The target is alpha-ribazole phosphatase from Bacteroidota.

Target sequence: MEIYLVRHTETVCEKGICYGQADVQIKPNYLSIFESIKNQIPKGAIVYSSSLKRCTILANYISSENYKTDSRLMEMNFGDWELKKWNDISLETMNPWMQDFVNVSVPNGESFIQLHKRVVSFLNDLKQSNSSNPVVIITHAGVIRSVLCQIYNLPLQDAFQYKVDFGEVKKIKL

Starting nanobody sequence: QVQLVESGGGLVQPGRSLRLSCAASGYKIHAYNMAWYRQAPGKQRELVASIIIYEFGFYADSVKGRFTISRDNGKNTVYLQMNSLKPEDTAVYYCNVIGRDYWGQGTQVTVSS

The two are predicted to dock like this:
Amino acid sequence: MEIYLVRHTETVCEKGICYGQADVQIKPNYLSIFESIKNQIPKGAIVYSSSLKRCTILANYISSENYKTDSRLMEMNFGDWELKKWNDISLETMNPWMQDFVNVSVPNGESFIQLHKRVVSFLNDLKQSNSSNPVVIITHAGVIRSVLCQIYNLPLQDAFQYKVDFGEVKKIKL
Amino acid sequence: QVQLVESGGGLVQPGRSLRLSCAASGYKIHAYNMAWYRQAPGKQRELVASIIIYEFGFYADSVKGRFTISRDNGKNTVYLQMNSLKPEDTAVYYCNVIGRDYWGQGTQVTVSS
């Protein structure tokens, strides 16, 4: 199964703001970027998207409103840290997470392994669908890193070796 | 083989600045949380500063506003800019990959009049 992983375009959030599942908007003047992304996508592809607006706006453009949302494709839930400046988060709450971001959950949020489990659940359902068409997944950097770890058998602790830029299209096989 | 090599230490007068470097090999530092620790004579090693995978720095209260952690991914090097140095900053400074037991040899910083 041929899969195209697409990260949403740049958001309106200022540098140094933590966000994951907070439903933030993308920067204006995105149409030329959307067209460039669309040109990298095979025609007739089945489109899946995160349910967050920064992803669904791109999915709608690419698929002419013919796409499926799935909440398992949402970014990490940063819980109590959402929309705070990183600088305003106490080192005391940060320390355990910095030691082991895979297994330690953000307060009232997720750990990276919890994100990974829901992403793998989605991939298993996708694999069972046995699609003959290419698949496009419009999602977030954390989800893309999780998918790449699964496909290439990389330990989750090493997931940030994968660089994932805004608007990047990455082709993989499932 | 992961190697971390600290440099830039020395003897300086109070109020002066130093810039420590931690050159890494066999390891892509941008993919991991990185830290500077220090150990003063007769004391336990303490966290000084860390830089997370989202490129943001955190600091111990004793150095906040004076020290700045940064990294240059092209040079695979982590830096600690130490301004307004005080005698209590005297220690061996160590670079570390957080969550992994990789340490350098350390670099001595001595702040004395």

All structures and binding effects described here are computed, and none has been measured.

The first substitution, Y54V in the binder's CDR2, is expected to weaken the complex. The tyrosine lies against four aromatic target residues, F78, W86, W97 and F160, whereas valine only grazes W86, and the binder's I53 also loses target W97. A short branched side chain probably cannot reach across this cluster. The starting design remains the parent sequence.

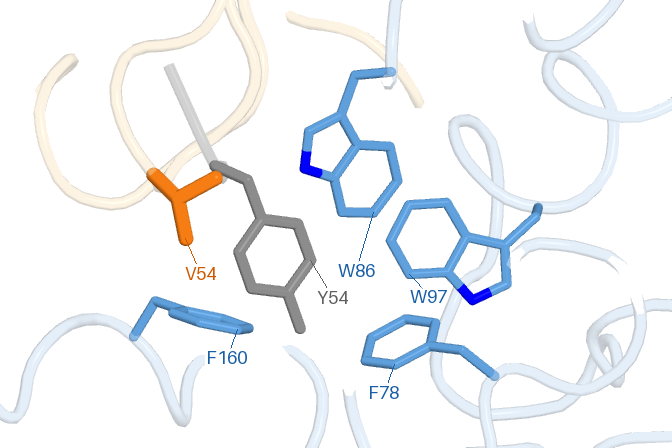
Y54V beside target F78, W86, W97 and F160, with the old side chain in gray, the new one in orange and target residues in blue. Dashes in these pictures mark polar contacts in a single prediction; the description keeps to bonds found in a majority of the models.

The I52E/F56A mutant is predicted to perform far worse than the parent sequence. Binder I52 normally touches target W86, M94, W97 and M98, while binder F56 covers W86 and N87. The mutant cannot be placed reliably, but a carboxylate in nonpolar surroundings and a missing ring are both plausible costs.

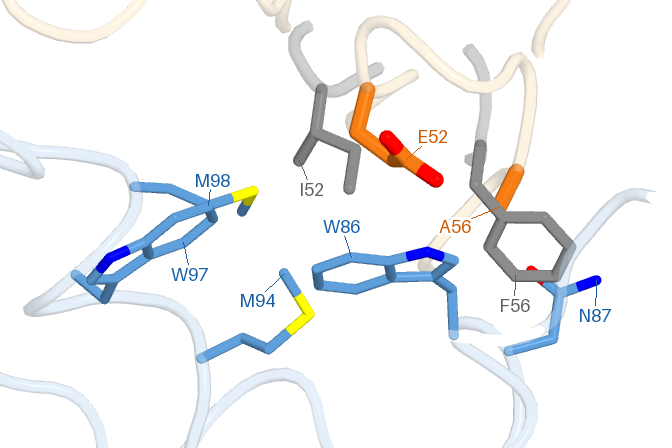
I52E/F56A with target W86, N87, M94, W97 and M98.

Predicted affinity after S50G/I52V stands below that of the parent sequence. Binder position 50 gives up target M98, valine holds none of the isoleucine's contacts steadily, and binder I53 loses target W97. This hydrophobic patch seems sensitive to small losses of volume, although either substitution could be responsible.

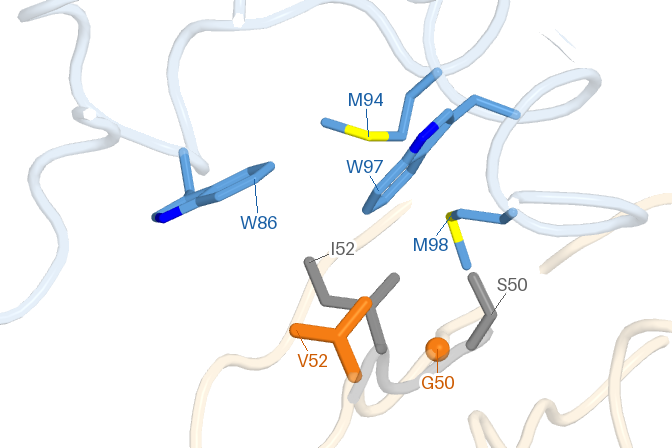
S50G/I52V with target W86, M94, W97 and M98.

G99I/R100Y, in CDR3, is expected to strengthen the complex. Where glycine merely brushed target Q99, isoleucine rests on target F101 and Q157. Tyrosine replaces the arginine's salt bridge to target D158 with a hydrogen bond and packs against Q157 and D158. The binder's framework Y37 also gains a hydrogen bond to target Q99. Together these gains apparently outweigh the loss of target W97 by binder I53 and Y54, and of target F78 by Y54. This mutant becomes the parent sequence.

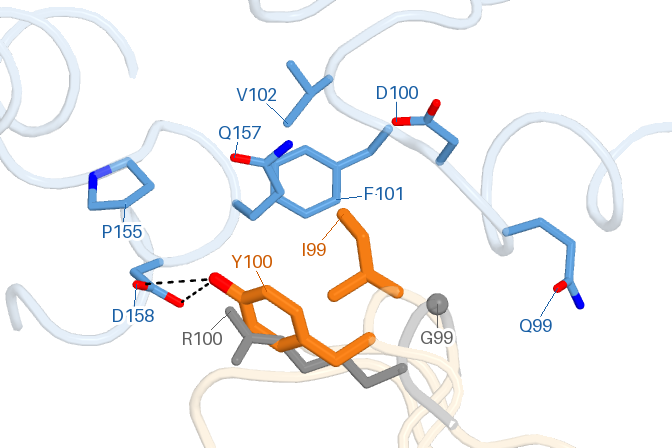
G99I/R100Y with target Q99, F101, Q157 and D158.

The CDR1 mutant H30Y/Y32I is modelled as performing much worse than the parent sequence. The new Y30 reaches target Q161, but isoleucine cannot reproduce the hydrogen bonds from binder Y32 to target D158 and Q161. The nanobody shifts, its A31 leaving target Q161 and its N33 and S50 no longer packing against target M98. Y32 may therefore help set the binder's orientation.

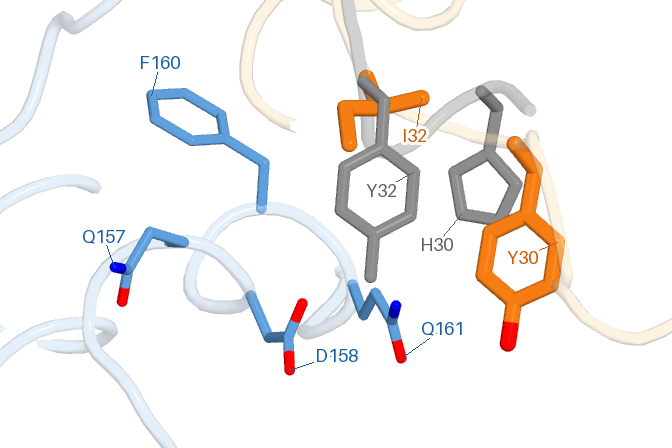
H30Y/Y32I with target Q157, D158, F160 and Q161.

Computed affinity after F58R/I99L falls far below that of the parent sequence. Binder F58 had covered target W86 and M94, a surface that probably suits a ring better than a charge, and leucine may fit target F101 and Q157 differently from isoleucine. With no dependable structure for the mutant, both explanations are tentative.

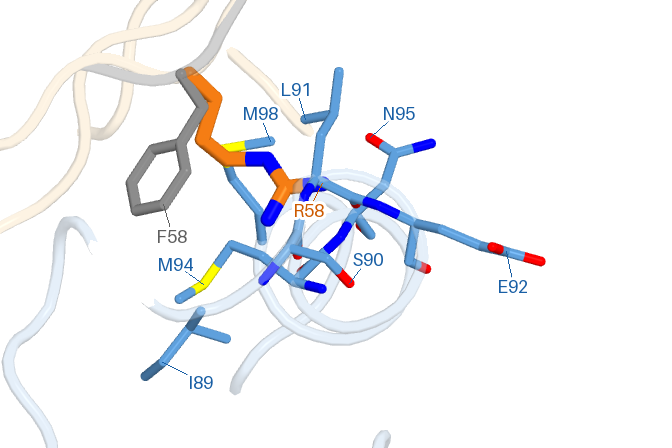
F58R, laid onto the parent's pose, near target I89, L91, M94 and M98.

I52V/F58W/Y100F is expected to weaken the complex greatly. No reliable binding geometry emerges, although each substitution looks conservative. Valine offers less volume to target W86 and M98, tryptophan needs more room beside W86 and M94, and phenylalanine lacks a hydroxyl for target D158. Any of these could contribute.

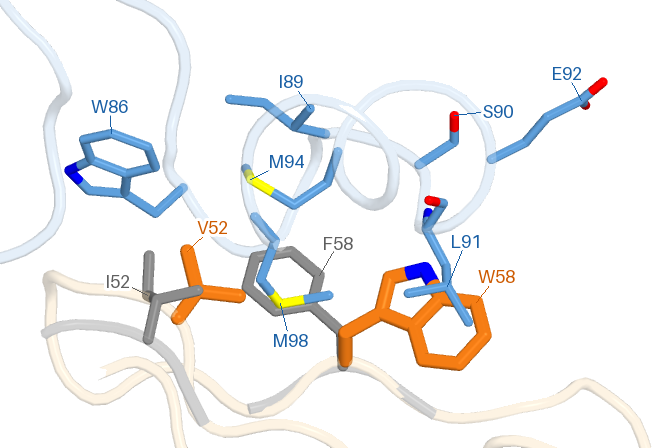
I52V and F58W, laid onto the parent's pose, near target W86, L91, M94 and M98.

Against the target, A31F/F56Q/I99K is predicted to fare far worse than the parent sequence. Binder F31 keeps the alanine's partners, target F160 and Q161, while Q56 retains target W86 but loses G16. Lysine exchanges packing on target F101 and Q157 for a salt bridge to target D100. Binder Y37 loses its hydrogen bond, and binder Y100 its packing on target D158. The ion pair and some added CDR2 packing seem insufficient compensation, perhaps because charges are costly to strip of water.

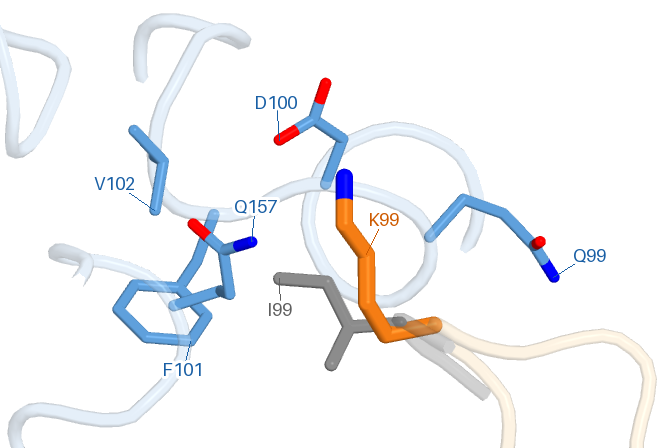
I99K with target Q99, D100, F101 and Q157.

Predicted affinity after I98P stands above that of the parent sequence, and the proline is carried forward. Both side chains touch target M98 and Q99, so the contacts do not explain the gain. Proline restricts the backbone and may hold CDR3 nearer its bound shape.

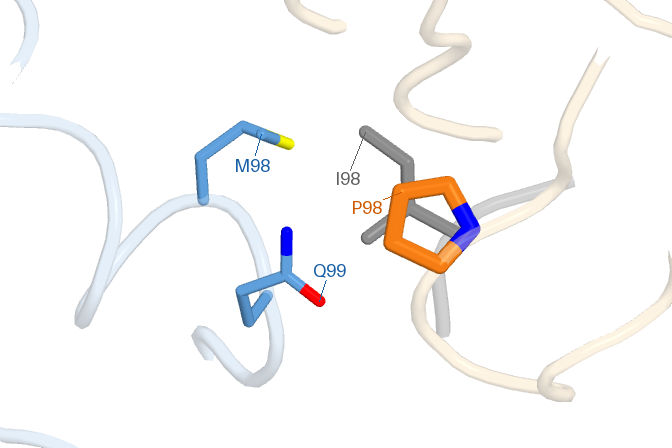
I98P with target M98 and Q99.

Y32H/F58Y is expected to weaken the complex substantially. Histidine keeps a hydrogen bond to target D158 but trades Q161 for the backbone of Q157. Tyrosine at binder position 58 exchanges target I89 for N87, while binder P98 loses target M98 and binder Y54 regains target W97. These modest rearrangements do not readily account for so large a decline.

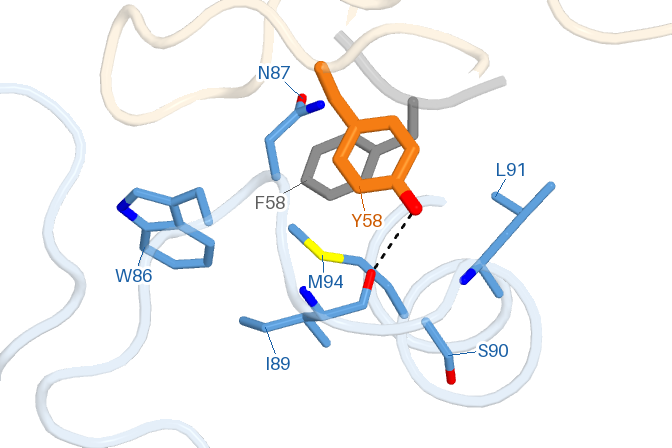
F58Y with target W86, N87, I89, L91 and M94.

The S50G/F56Y/Y59F mutant is predicted to outperform the parent sequence and takes its place. Y56 preserves the ring's packing on target G16 and W86 and adds a hydrogen bond to the G16 backbone. Binder G50 only skims target M98 and binder P98 leaves it, but framework L47 now meets that methionine, and binder I52 and Y54 both gain target W97. Binder position 59 remains marginal. The new hydrogen bond is an attractive explanation, though its effect is not isolated. The tolerance of S50G here hints that I52V was the liability in their earlier pairing.

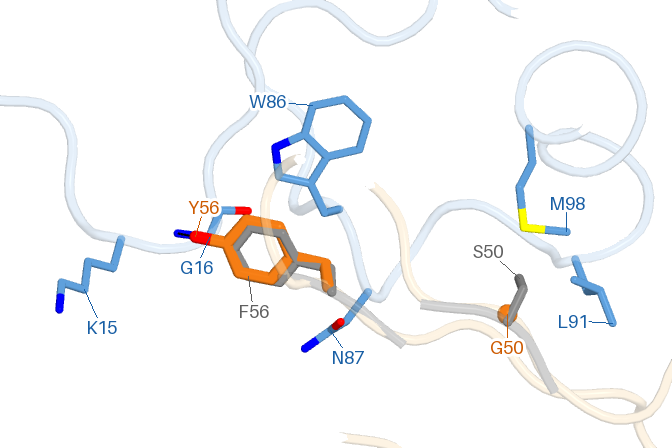
S50G and F56Y with target G16, W86, N87 and M98.

Modelled affinity after Y54F/Y56S/G57L lies below that of the parent sequence. F54 loses target F78 and W97, and serine gives up both the packing and the hydrogen bond at target G16. Binder I52 and F58 also shed contacts. The backbone of L57 bonds to target N87, and target M98 gains partners, but these apparently cannot offset the thinner packing elsewhere.

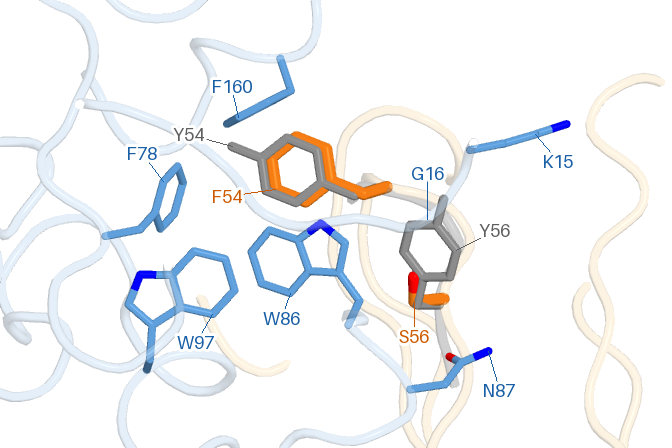
Y54F and Y56S with target G16, F78, W86, W97 and F160.

Y32V/Y100D is expected to loosen the complex. Both tyrosines had hydrogen-bonded to target D158, with Y32 also reaching Q161, and their replacements scarcely touch target Q157. Beyond those losses, the new aspartate may be repelled by the target's D158.

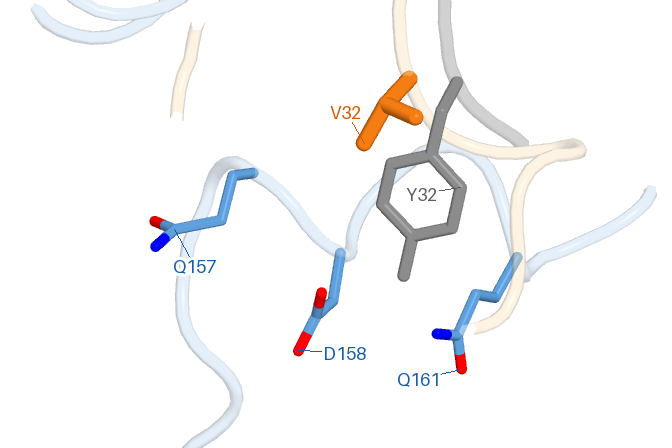
Y32V with target Q157, D158 and Q161.

The Y32S/Y100F mutant is computed to perform far worse than the parent sequence. Serine makes no lasting contact, and phenylalanine stays against target Q157 without bonding to D158. Binder A31 also loses target F160. A ring at binder position 100 thus seems insufficient when both hydrogen bonds to D158 are gone.

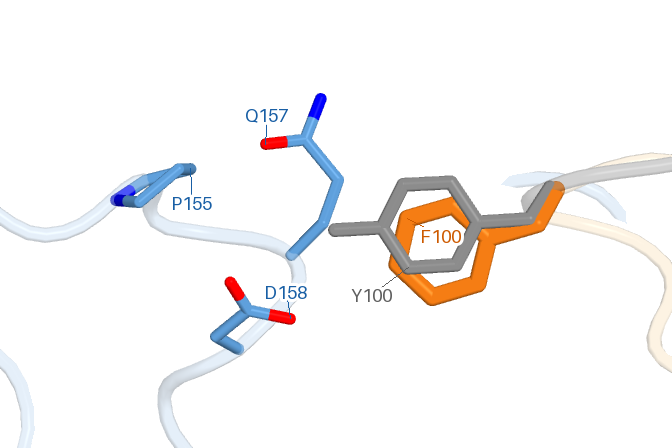
Y100F with target P155, Q157 and D158.

Predicted affinity after N33Y/Y56V stands far below that of the parent sequence. Y33 spreads over target W97, M98, F101 and F160, and V56 touches target K15, G16 and W86, but the hydrogen bonds to the target backbone at M98 and G16 disappear. New hydrogen bonds form to target N95 and R145, while binder A31, L47 and I52 each lose packing. The two backbone bonds may matter more than the added contacts, or the bulky tyrosine may disturb the fit.

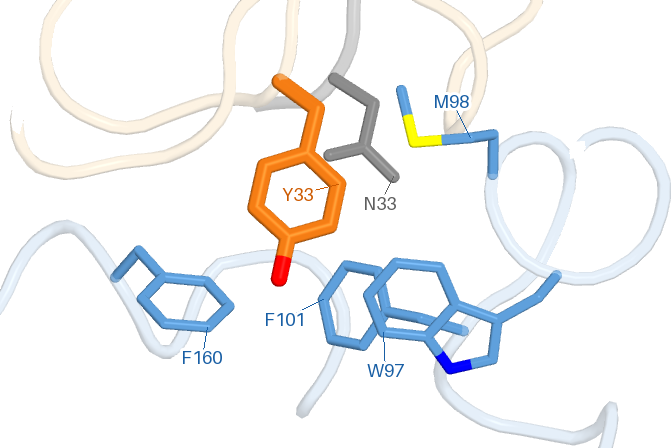
N33Y with target W97, M98, F101 and F160.

Y54F/Y56H/Y100F is expected to weaken the complex. All three rings keep their packing partners, yet the hydrogen bonds from binder position 56 to target G16 and from position 100 to target D158 are lost, as is the packing of binder Y32 on D158. This suggests that the tyrosine hydroxyls supply something ring packing alone does not.

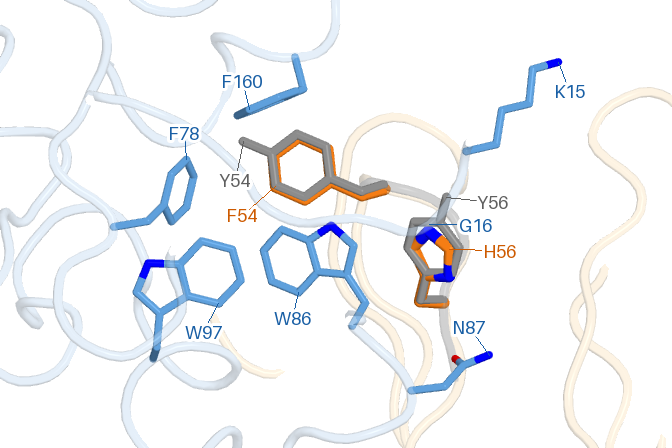
Y54F and Y56H with target G16, F78, W86, W97 and F160.

The best design carries S50G/F56Y/Y59F/I98P/G99I/R100Y. It is predicted to bind far better than the starting nanobody, and its interface is modelled with confidence.

Final sequence: QVQLVESGGGLVQPGRSLRLSCAASGYKIHAYNMAWYRQAPGKQRELVAGIIIYEYGFFADSVKGRFTISRDNGKNTVYLQMNSLKPEDTAVYYCNVPIYDYWGQGTQVTVSS

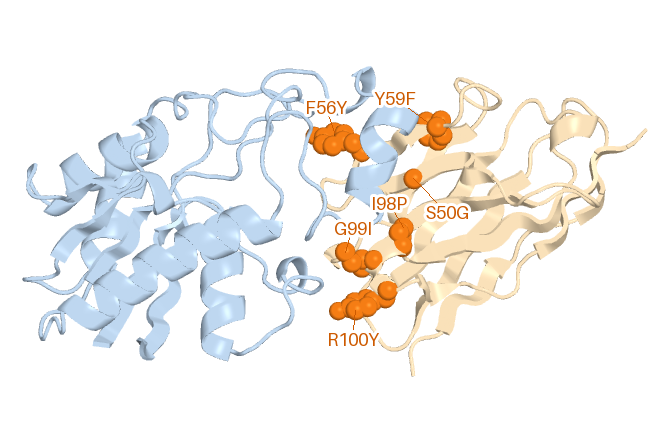
The final complex, with the target in pale blue, the binder in pale orange and side chains that differ from the start as orange spheres.

The predictions favor a binder whose CDR2 covers the target's hydrophobic surface around W86. That means isoleucine at 52 against target M94, W97 and M98, a large aromatic at 54 for target F78 and F160, and phenylalanine at 58 beside target I89 and L91. In CDR3 they favor proline at 98, the only gain traced to a single substitution, and a nonpolar isoleucine at 99 against target F101.

Around this packing, they favor well-placed hydrogen bonds: binder Y32 and Y100 to target D158, Y32 to target Q161, Y37 to target Q99, and N33 and Y56 to the target backbone at M98 and G16. Although most evidence comes from combined substitutions, it argues against charges at binder positions 52, 58 and 99, smaller side chains at 32, 52, 54 and 56, and giving up those hydrogen bonds, even when packing is preserved or enlarged.